The target in these notes is a DUF4230 domain-containing protein from [Clostridium] aminophilum, and the chain shown may be only one domain of it. The binder is a minibinder, a small helical protein of 89 residues. Every structure here was modelled and every statement about binding is a computational prediction, not a measurement; whether any of these designs really binds is unknown.

Target sequence: MNVMLTNASNMLHDTISSIPQAIKEQFSFEDPADSHDKVLENHGILGYTAADFEEAILGEQKQLRKIEVYESKVSDAVTLTETGLANLAIFTKSQVITYNGIATYTVDLSKLTKDSVILDETHKTVKLLIPHAELGVINIPSSGMEFSDTEHGWLAFGEIKLSADDLADVQTEASGRMEKKLEELNEKEKADRFAKLSVWEIYQPVVSAVSAEYKLEVEFE

Starting binder sequence: NKAIEEAEEAKERLFKKMIETLANLQKAILEKKIDSAFDLLMDAFSIQNSMILAGLDKTERGKKIFKILLDEKKKLRQAIDAMNKMEEQ

Here is the predicted structure of the unmutated complex.
């Protein structure tokens, strides 16, 4: 699949250059300030429908299925305990592993449909309804793991040995608690404050390339 | 000739409209009216597209105005970030 090497600027230039020259001259792209007259003049020839904006916007979504709009730092600590003889505290070993993660929040643009694109021809507005930001992944890099020294009861000896599977299990539990912490701190709402601006930056040039007179508005479903 | 004169007047109207919109955007950001600032930013970029179609992106005046607009978009992101950080207190 050809994922367009797109940013908003590249997509705008590609769309405009694809318009036949005779049609460009008909629209008088050099004087958009007279758009009221040009819209009335052009409506019957090229027409601007919801489908024109839908095709431009929804074609772009195939490339960008999810976009990252916000990052939040989150950490969690796990205490590992290994108990020796008779499960007595004097034989207990413990170690604290601190996980430092980065939570990403994304808007899933693959959820956009024809119903997400609403044309208001009277106000020259295309409204794009987007889903709220959702927690994507919590990334815990190798440098984000901190190990305490192993604490020993008076008769416990040696270090706690961790297999790769043990570390994965502990990290999975830490990630679960991190997710709960992020939910309790309402980080999703903070992500939503960036979501509309971020999506708007992607699609504003696309809408403008269809018609310079139209403004893109981004709202939540 | 008259057609050329009208085209230059239309270009000047675009510059004037953009400058007014940028001033309102700057005010909205300073007043921390984030929703109003976002609406004005959307208006400014629509005007920018019209200016690009009119070839004003190639002029020095247009380039300066576009730089100010992009700076205001950055300031809006900074204002949102500042709002989020204050709520952590």
């Amino acid at each position: 699949m050809n994922v367009m090497l797109t940013n908003a600027s590249n997509m705008l230039h590609d769309t405009i250059s694809s318009i036949p020259q005779a049609i460009k001259e008909q629209f008088s792209f050099e004087d958009p300030a007279d758009s009221h007259d040009k819209v009335l003049e052009n409506h019957g020839i090229l027409g601007y429908t919801a489908a024109d904006f839908e095709e431009a916007i929804l074609g772009e979504q195939k490339q960008l299925r999810k976009i990252e709009v916000y990052e939040s730092k989150v950490s969690d600590a796990v205490t590992l305990t290994e108990t020796g003889l008779a499960n007595l505290a004097i034989f207990t070993k413990s170690q604290v592993i601190t996980y430092n993660g980065i939570a990403t929040y994304t808007v899933d643009l693959s959820k956009l449909t024809k119903d997400s694109v609403i044309l208001d021809e009277t106000h020259k507005t295309v409204k794009l309804l987007i889903p709220h930001a959702e927690l994507g992944v919590i990334n815990i890099p190798s440098s984000g793991m901190e190990f305490s020294d192993t604490e020993h009861g008076w008769l416990a000896f040696g270090e706690i040995k961790l297999s790769a599977d043990d570390l994965a299990d502990v990290q999975t539990e830490a990630s679960g608690r991190m997710e709960k912490k992020l939910e309790e701190l309402n980080e999703k709402e903070k992500a939503d404050r960036f979501a509309k601006l971020s999506v708007w930056e992607i699609y504003q040039p696309v809408v403008s390339a269809v018609s310079a007179e139209y403004k893109l508005e981004v709202e939540f479903e | 000739n008259k057609a050329i004169e009208e085209a230059e007047e239309a270009k000047e109207r675009l510059f004037k409209k953009m400058i007014e919109t940028l001033a309102n955007l700057q005010k909205a950001i300073l007043e921390k009216k984030i929703d109003s600032a976002f609406d004005l930013l959307m208006d400014a970029f629509s005007i920018q597209n019209s200016m690009i179609l009119a070839g004003l992106d190639k002029t020095e005046r247009g380039k300066k105005i576009f730089k100010i607009l992009l700076d205001e978009k950055k300031k809006l992101r900074q204002a949102i970030d500042a709002m989020n950080k204050m709520e952590e207190q």

The site was mostly one helical stretch of the target, from Lys190 to Glu201, with Lys215 and Glu217 on a neighboring strand. It mixed two kinds of surface. Phe194, Leu197 and Trp200 offered nonpolar area, while Lys190, Arg193, Lys196, Glu201 and Lys215 offered charge.

The starting binder met this site with its second and third helices. On helix 2, Phe38, Leu41, Met42 and Phe45 all lay against the target's Trp200, and Asp43 formed a salt bridge with Lys215. On helix 3, Lys73 and Arg77 paired with the target's Glu201, Ile80 covered Arg193 and Phe194, and Asn84 and Glu87 reached Arg193. This design was the first parent sequence. Each mutant below carried two swaps and was compared with the parent sequence of the moment.

The first mutant had leucine in place of Arg13, on helix 1, and glutamate in place of Phe45, on helix 2. It was predicted to bind worse than the parent sequence, which was kept. Arg13 had no steady contact with the target, whereas Phe45 lay against the target's Trp200. The model gave no reliable placement for the mutant, so its new contacts cannot be read. A charged glutamate is probably a poor partner for the nonpolar face of a tryptophan, though the two swaps were not separated.

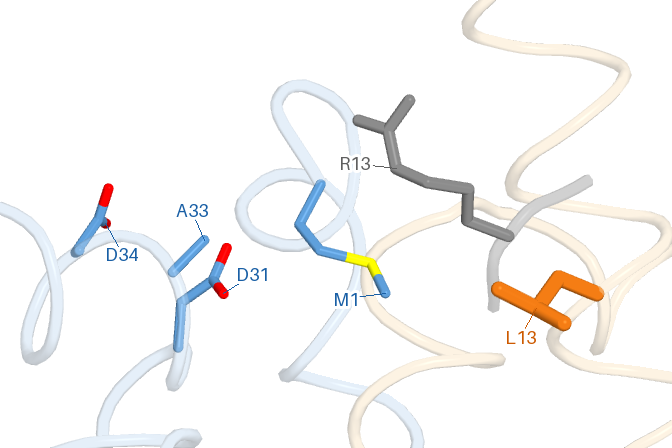
Leucine in place of the binder's Arg13, with the old side chain in gray, the new one in orange and target residues including Asp31 and Asp34 in blue. Each close-up shows one of several predicted models, with close polar atoms joined by dashes; a bond that most other predictions lack is treated as absent in the text.

The next mutant combined isoleucine in place of Leu41 with alanine in place of Leu53, both on helix 2. It ranked lower, and the parent sequence stood. Leu41 had covered the target's Trp200, and Leu53 had touched the target's Phe29. Again the placement was too uncertain to show what replaced those contacts. Alanine is much smaller than leucine, so lost nonpolar contact at position 53 may have contributed.

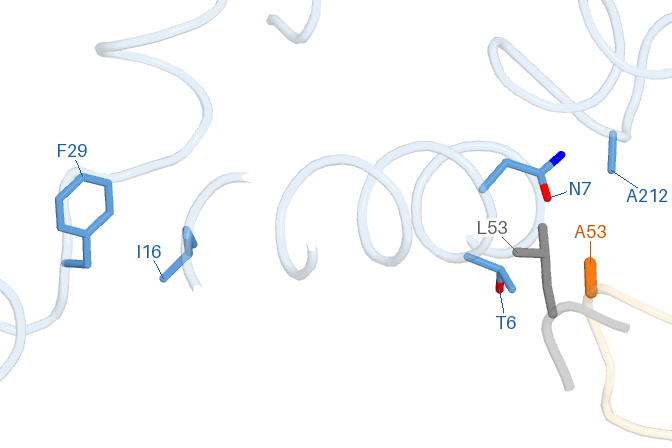
Alanine in place of the binder's Leu53, shown with target residues including Phe29 and Ala212.

Then came tryptophan in place of Phe45 on helix 2, together with methionine in place of Arg77 on helix 3. The pair was predicted to weaken binding, and the parent sequence did not change. Phe45 had packed against the target's Trp200. Arg77 had done three jobs, lying on Leu197, hydrogen-bonding to Ser198 and pairing with the charge of Glu201. Methionine has no charge to offer Glu201, which may be part of the cost, but the mutant had no dependable modelled pose to confirm it.

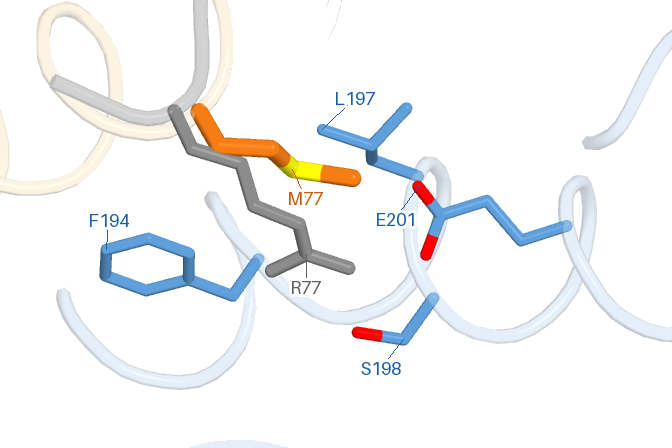
Methionine in place of the binder's Arg77, with the mutant laid onto the earlier design's pose, near the target's Phe194, Leu197, Ser198 and Glu201.

Another mutant carried tyrosine in place of Phe45 on helix 2 and valine in place of Asp81 on helix 3. It was predicted to bind far better, and it became the new parent sequence. Tyr45 kept the contact with the target's Trp200. At position 81, the aspartate had only grazed the target's Phe194, while the valine lay firmly against it. A nonpolar side chain plausibly suits that aromatic neighbor better than a charged one. The whole pose also shifted, so the gain cannot be assigned to either swap alone.

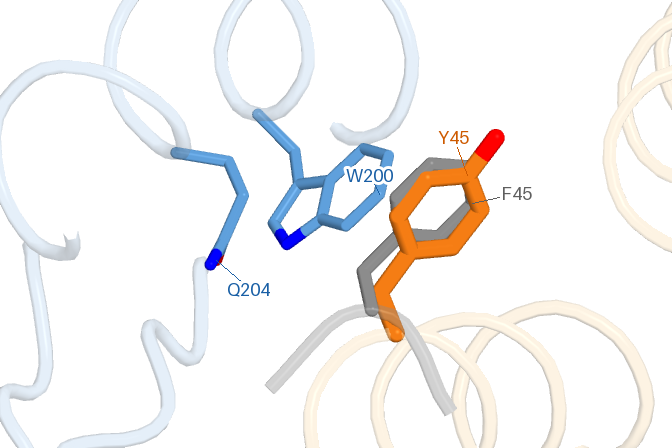
Tyrosine in place of the binder's Phe45, beside the target's Trp200 and Gln204.

On this new parent, aspartate replaced both Asn49, on helix 2, and Lys74, on helix 3. The double swap was predicted to be damaging, and the parent sequence was retained. Asn49 had hydrogen-bonded to the target's Ser208 and to the backbone of Ala212. Asp49 kept the first bond and its packing on Ala212 but lost the second. Position 74 had no steady contact before or after. The lost hydrogen bond may matter, but the pose itself was different, and the contacts do not settle the cause.

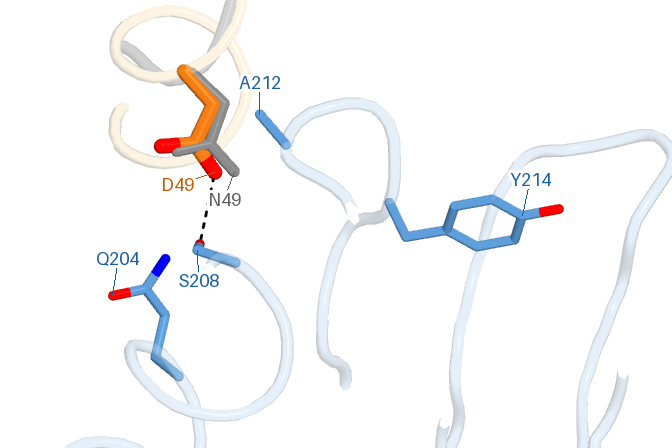
Aspartate in place of the binder's Asn49, with the old binder laid onto the new pose, near the target's Ser208 and Ala212.

Two helix 3 swaps followed, methionine in place of Arg77 and histidine in place of Asn84. This mutant ranked far lower, leaving the parent sequence in place. Arg77 now also touched the target's Phe194, besides its contacts with Leu197, Ser198 and Glu201. Asn84 sat on Lys190 and hydrogen-bonded to Arg193. No trustworthy pose emerged for the mutant. Histidine is bulkier than asparagine and may fit less easily there, but the loss of Arg77 could equally have driven the result.

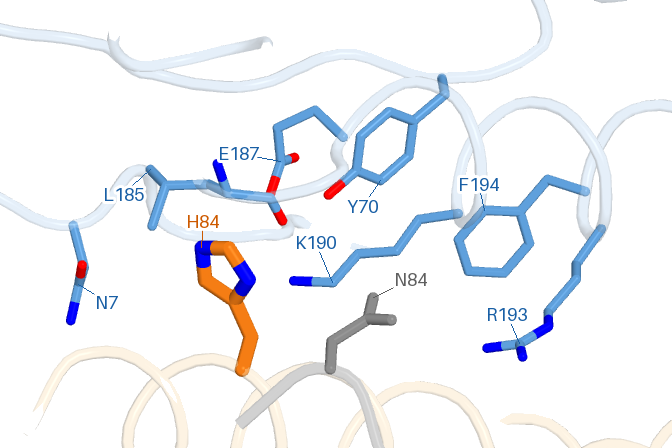
Histidine in place of the binder's Asn84, shown with target residues including Lys190 and Arg193.

Tyrosine was next placed at two positions, in place of Ala54 on helix 2 and in place of Lys73 on helix 3. The change was predicted to destabilize the complex severely, and the parent sequence carried on. Position 54 had no steady contact in either version. Lys73 had packed on the target's Glu201 and formed a salt bridge with it; Tyr73 still packed there and made a hydrogen bond. Tyrosine carries no positive charge, so the lost salt bridge is a reasonable suspect, though Tyr54 came along with it.

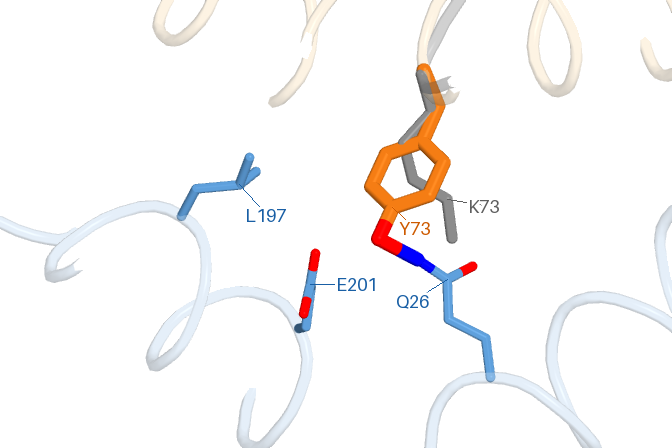
Tyrosine in place of the binder's Lys73, with the old binder laid onto the new pose, near the target's Leu197 and Glu201.

A further mutant held phenylalanine in place of Leu53, on helix 2, and glutamine in place of Glu88, on helix 3. Its predicted binding was worse, so the parent sequence remained. Leu53 had rested on the target's Met4 and Ala212, and the larger Phe53 found no steady partner. The hydrogen bond from Asn49 to the backbone of Ala212 disappeared too. Position 88 made only slight contact with the target's Lys190 either way. Phenylalanine may simply be too large for the spot leucine filled.

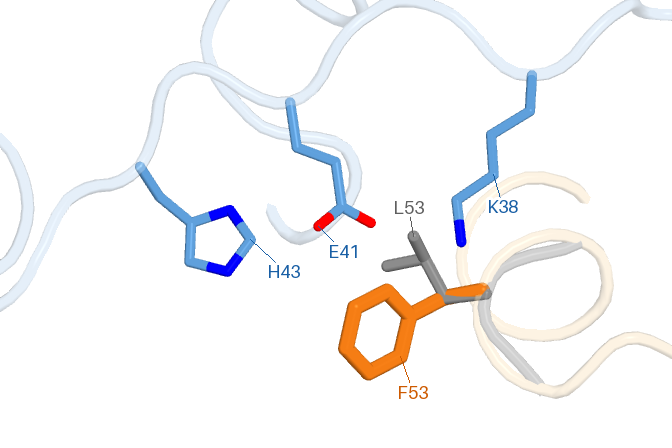
Phenylalanine in place of the binder's Leu53, with the old binder laid onto the new pose, near the target's Lys38, Glu41 and His43.

Glutamine in place of Met42 was then joined with aspartate in place of Asn49, both on helix 2. The pair was predicted to strengthen binding, and this mutant became the parent sequence. Met42 had packed on the target's Trp200 and Glu217. Gln42 stayed on Trp200 and added a hydrogen bond to the backbone of Val218, something methionine's nonpolar side chain could not do. Asp49 again lost the bond to Ala212's backbone while keeping the one to Ser208. Phe38 gained contact with Val218, and Tyr45 with Gln204. The polar glutamine probably helped, but no mutant tested it alone.

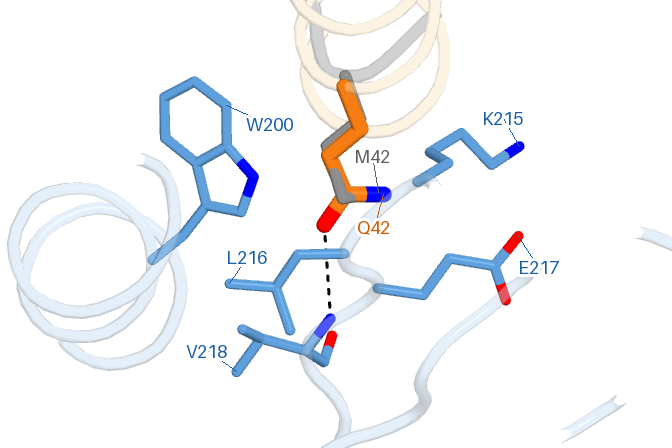
Glutamine in place of the binder's Met42, shown with target residues including Trp200, Glu217 and Val218.

Helix 3 received alanine in place of Leu70 and lysine in place of Met83. The two swaps together were predicted to be tolerated, with binding about the same, and the parent sequence was not replaced. Position 70 had no steady contact with the target before or after. Met83 had lain on the target's Arg193, and Lys83 did likewise. Two positive charges side by side might have been expected to cost something, yet no clear penalty appeared. Lysine's long side chain may have preserved enough contact.

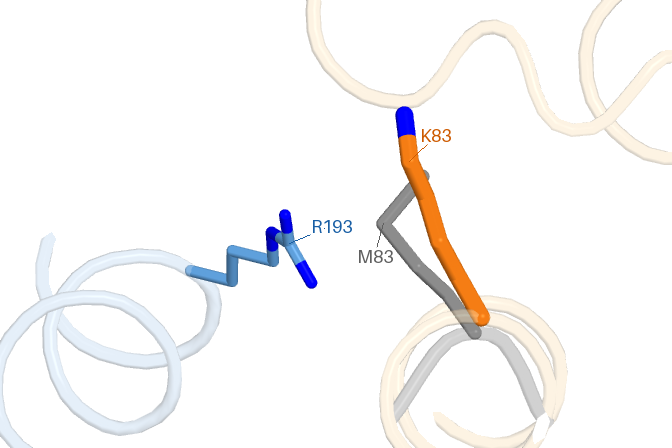
Lysine in place of the binder's Met83, with the old binder laid onto the new pose, near the target's Arg193.

The following mutant paired glutamate in place of Asp49 on helix 2 with histidine in place of Asn84 on helix 3. It was predicted to bind far worse, and the parent sequence held. Asp49 had hydrogen-bonded to the target's Ser208 and packed on Ala212, while Asn84 had served Lys190 and Arg193. The modelled placement was too unsure to trace either loss. Glutamate keeps aspartate's charge but is longer, and histidine is larger than asparagine, so poor fit at one or both positions is a fair guess.

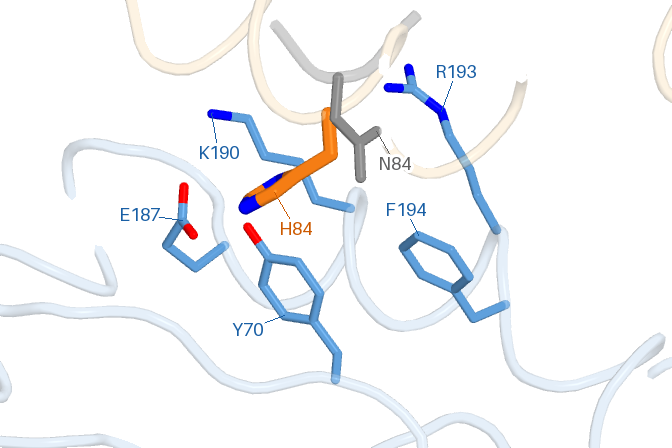
Histidine in place of the binder's Asn84, with the mutant laid onto the earlier design's pose, near the target's Lys190, Arg193 and Phe194.

Lysine in place of Ser50, on helix 2, was tested with aspartate in place of Lys74, on helix 3. Predicted binding stayed level, and the parent sequence was left as it was. Lys50 made only passing contact with the target's Ala212 and Glu213, and position 74 still touched nothing steadily. Elsewhere, Tyr45 lost its contact with Gln204 and Arg77 its hydrogen bond to Ser198. Why those losses brought no visible penalty is not clear from the contacts.

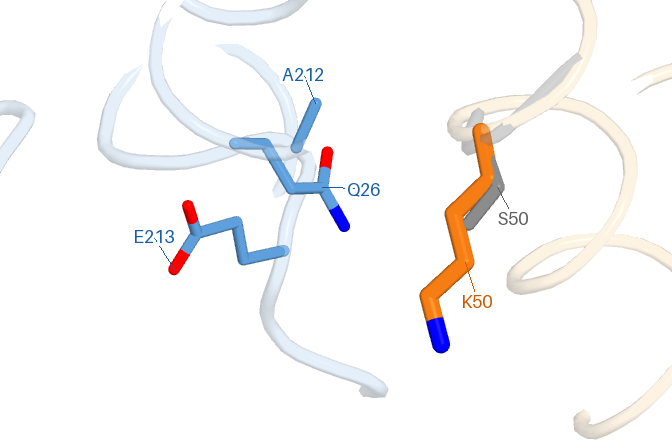
Lysine in place of the binder's Ser50, with the old binder laid onto the new pose, near the target's Ala212 and Glu213.

Back on helix 3, one mutant had leucine in place of Arg77 and glutamate in place of Asn84. The prediction was strongly unfavorable, and the parent sequence survived. Arg77 had spanned Phe194, Leu197, Ser198 and Glu201 of the target, and Asn84 had engaged Lys190 and Arg193. A negative glutamate might look attractive beside those two positive residues, but the mutant had no firm predicted pose. Leucine cannot pair with Glu201's charge, which may explain part of the drop.

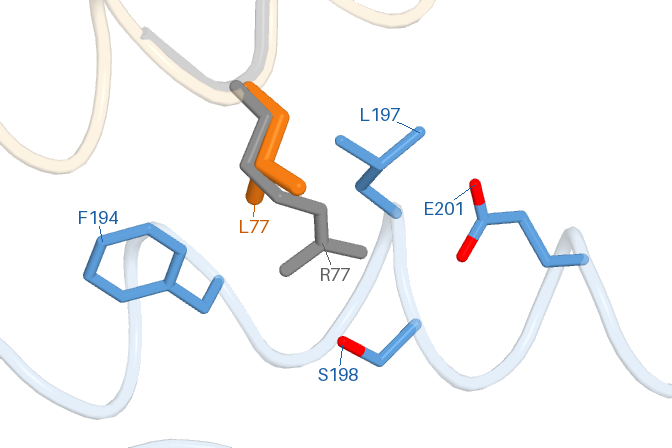
Leucine in place of the binder's Arg77, with the mutant laid onto the earlier design's pose, near the target's Phe194, Leu197, Ser198 and Glu201.

Methionine in place of Gln42, on helix 2, came with aspartate in place of Val81, on helix 3. The mutant was predicted to bind far worse than the parent sequence, which was kept. Met42 touched the target's Trp200, Lys215 and Glu217 but gave up the hydrogen bond to Val218's backbone. Asp81 only brushed Phe194, where Val81 had packed well. The salt bridge between the binder's Asp35 and the target's Lys196 was lost as well. Putting a charge back beside Phe194 was probably unhelpful, though the shares of the two swaps remain unknown.

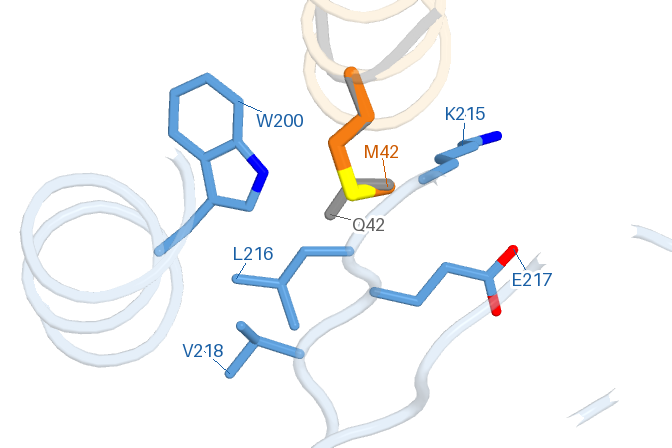
Methionine in place of the binder's Gln42, with the old binder laid onto the new pose, near the target's Trp200, Lys215, Glu217 and Val218.

Valine in place of Phe38 on helix 2 was combined with lysine in place of Arg77 on helix 3. Together they were predicted to weaken binding greatly, and the parent sequence stayed. Phe38 had covered the target's Lys196, Leu197, Trp200 and Val218; Val38 reached none of them steadily. Lys77 kept the salt bridge with Glu201 and the contact with Leu197, but lost Phe194 and the hydrogen bond to Ser198. Valine is much smaller than phenylalanine, which probably accounts for the emptied contact at 38. How much each position cost cannot be told.

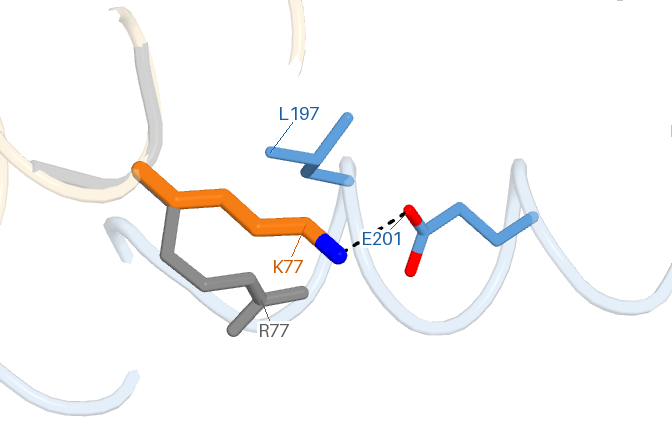
Lysine in place of the binder's Arg77, with the old binder laid onto the new pose, near the target's Leu197 and Glu201.

Two serines on helix 2 were exchanged next, with alanine in place of Ser46 and lysine in place of Ser50. This mutant ranked level with the parent sequence, which was not displaced. Ala46 still packed on the target's Lys215, as Ser46 had, and Lys50 again only skimmed Ala212 and Glu213. The polar group of Ser46 was seemingly not essential to its contact.

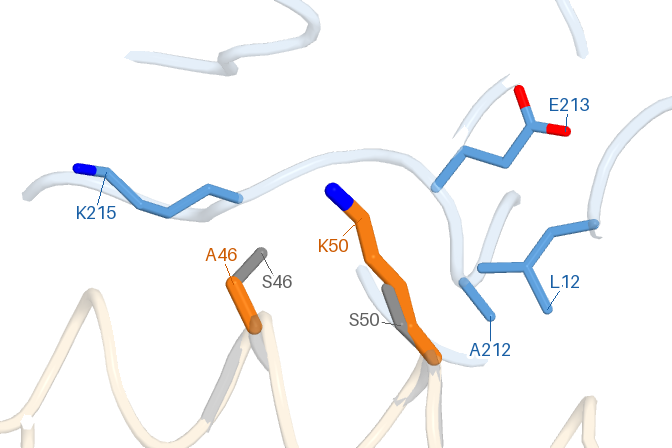
Alanine in place of the binder's Ser46 and lysine in place of Ser50, with the old binder laid onto the new pose, near the target's Ala212, Glu213 and Lys215.

Tyrosine then took the place of both Phe38 and Leu41 on helix 2. The double swap was predicted to be highly damaging, and the parent sequence was unchanged. Phe38 had its broad nonpolar contact, and Leu41 lay on the target's Trp200. The mutant's pose could not be trusted. Tyrosine adds a polar group to phenylalanine's ring, and it is larger than leucine; either difference may disturb this mostly nonpolar patch.

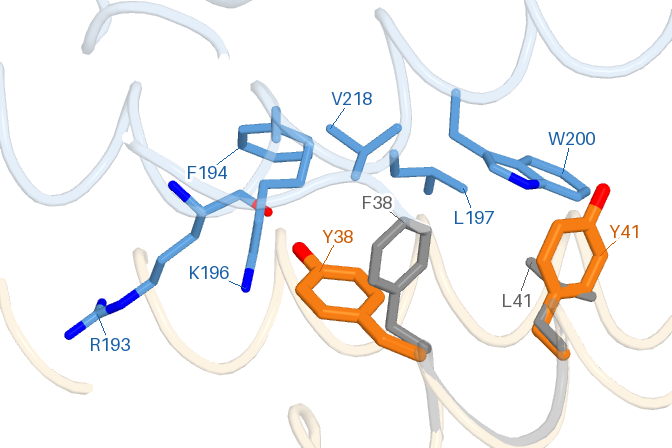
Tyrosine in place of the binder's Phe38 and of its Leu41, with the mutant laid onto the earlier design's pose, near target residues including Leu197, Trp200 and Val218.

One more mutant joined asparagine in place of Gln42, on helix 2, with leucine in place of Lys73, on helix 3. It fell far below the parent sequence in predicted binding and was not carried forward. Gln42 had packed on the target's Trp200 and hydrogen-bonded to the backbone of Val218, while Lys73 had held Glu201 by charge. No dependable pose showed what remained. Leucine cannot form that salt bridge, and asparagine is shorter than glutamine, so both positions are suspects.

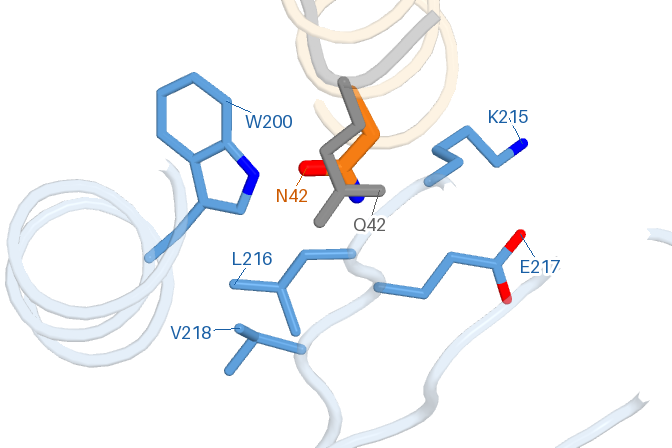
Asparagine in place of the binder's Gln42, with the mutant laid onto the earlier design's pose, near the target's Trp200, Lys215, Glu217 and Val218.

With all the mutants compared, the overall best was the parent sequence carrying Gln42, Tyr45, Asp49 and Val81. It was predicted to bind far better than the starting design.

Best binder sequence: NKAIEEAEEAKERLFKKMIETLANLQKAILEKKIDSAFDLLQDAYSIQDSMILAGLDKTERGKKIFKILLDEKKKLRQAIVAMNKMEEQ

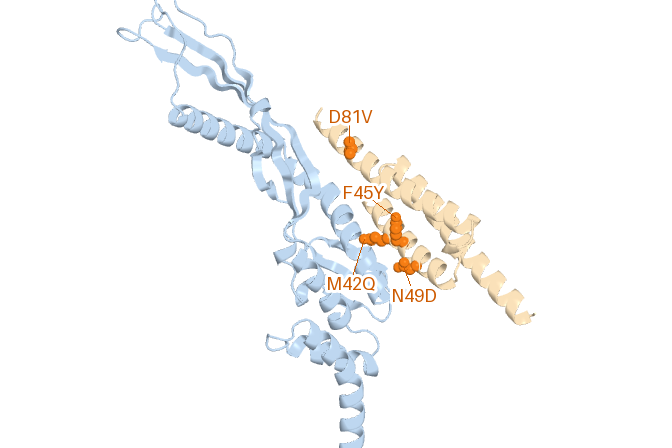
The whole final complex, with the target in pale blue, the binder in pale orange and the side chains that differ from the start as orange spheres.

What does this target want from a binder? The predictions favor a nonpolar patch on helix 2 over the target's Trp200 and Leu197, with phenylalanine at 38 and leucine at 41. Every replacement tried at either position ranked lower, though always beside another swap. Tyrosine at 45 and glutamine at 42 belong to the best design, each having arrived with a partner. Aspartate at 49 appeared in both a weaker and a stronger mutant, so its own value is uncertain. Leucine at 53 was favored over both a smaller and a larger side chain.

On helix 3, the predictions favor positive charge facing the target's Glu201, from lysine at 73 and arginine at 77. Arginine seems to offer more than charge, since the mutant with lysine at 77 also fell far behind, although it had lost Phe38 too. A nonpolar valine at 81 appears to suit Phe194 better than aspartate, and asparagine at 84 outranked both histidine and glutamate in paired tests. The acids at 35, 43, 87 and 88 face basic target residues in the best model, but only 88 was ever varied, and never alone.

The predictions advise against uncharged side chains opposite Glu201, an acid beside Phe194, and changes of size or polarity in the patch around Trp200. Positions 46, 50, 70 and 83 look more forgiving: the swaps tried there left predicted binding about the same.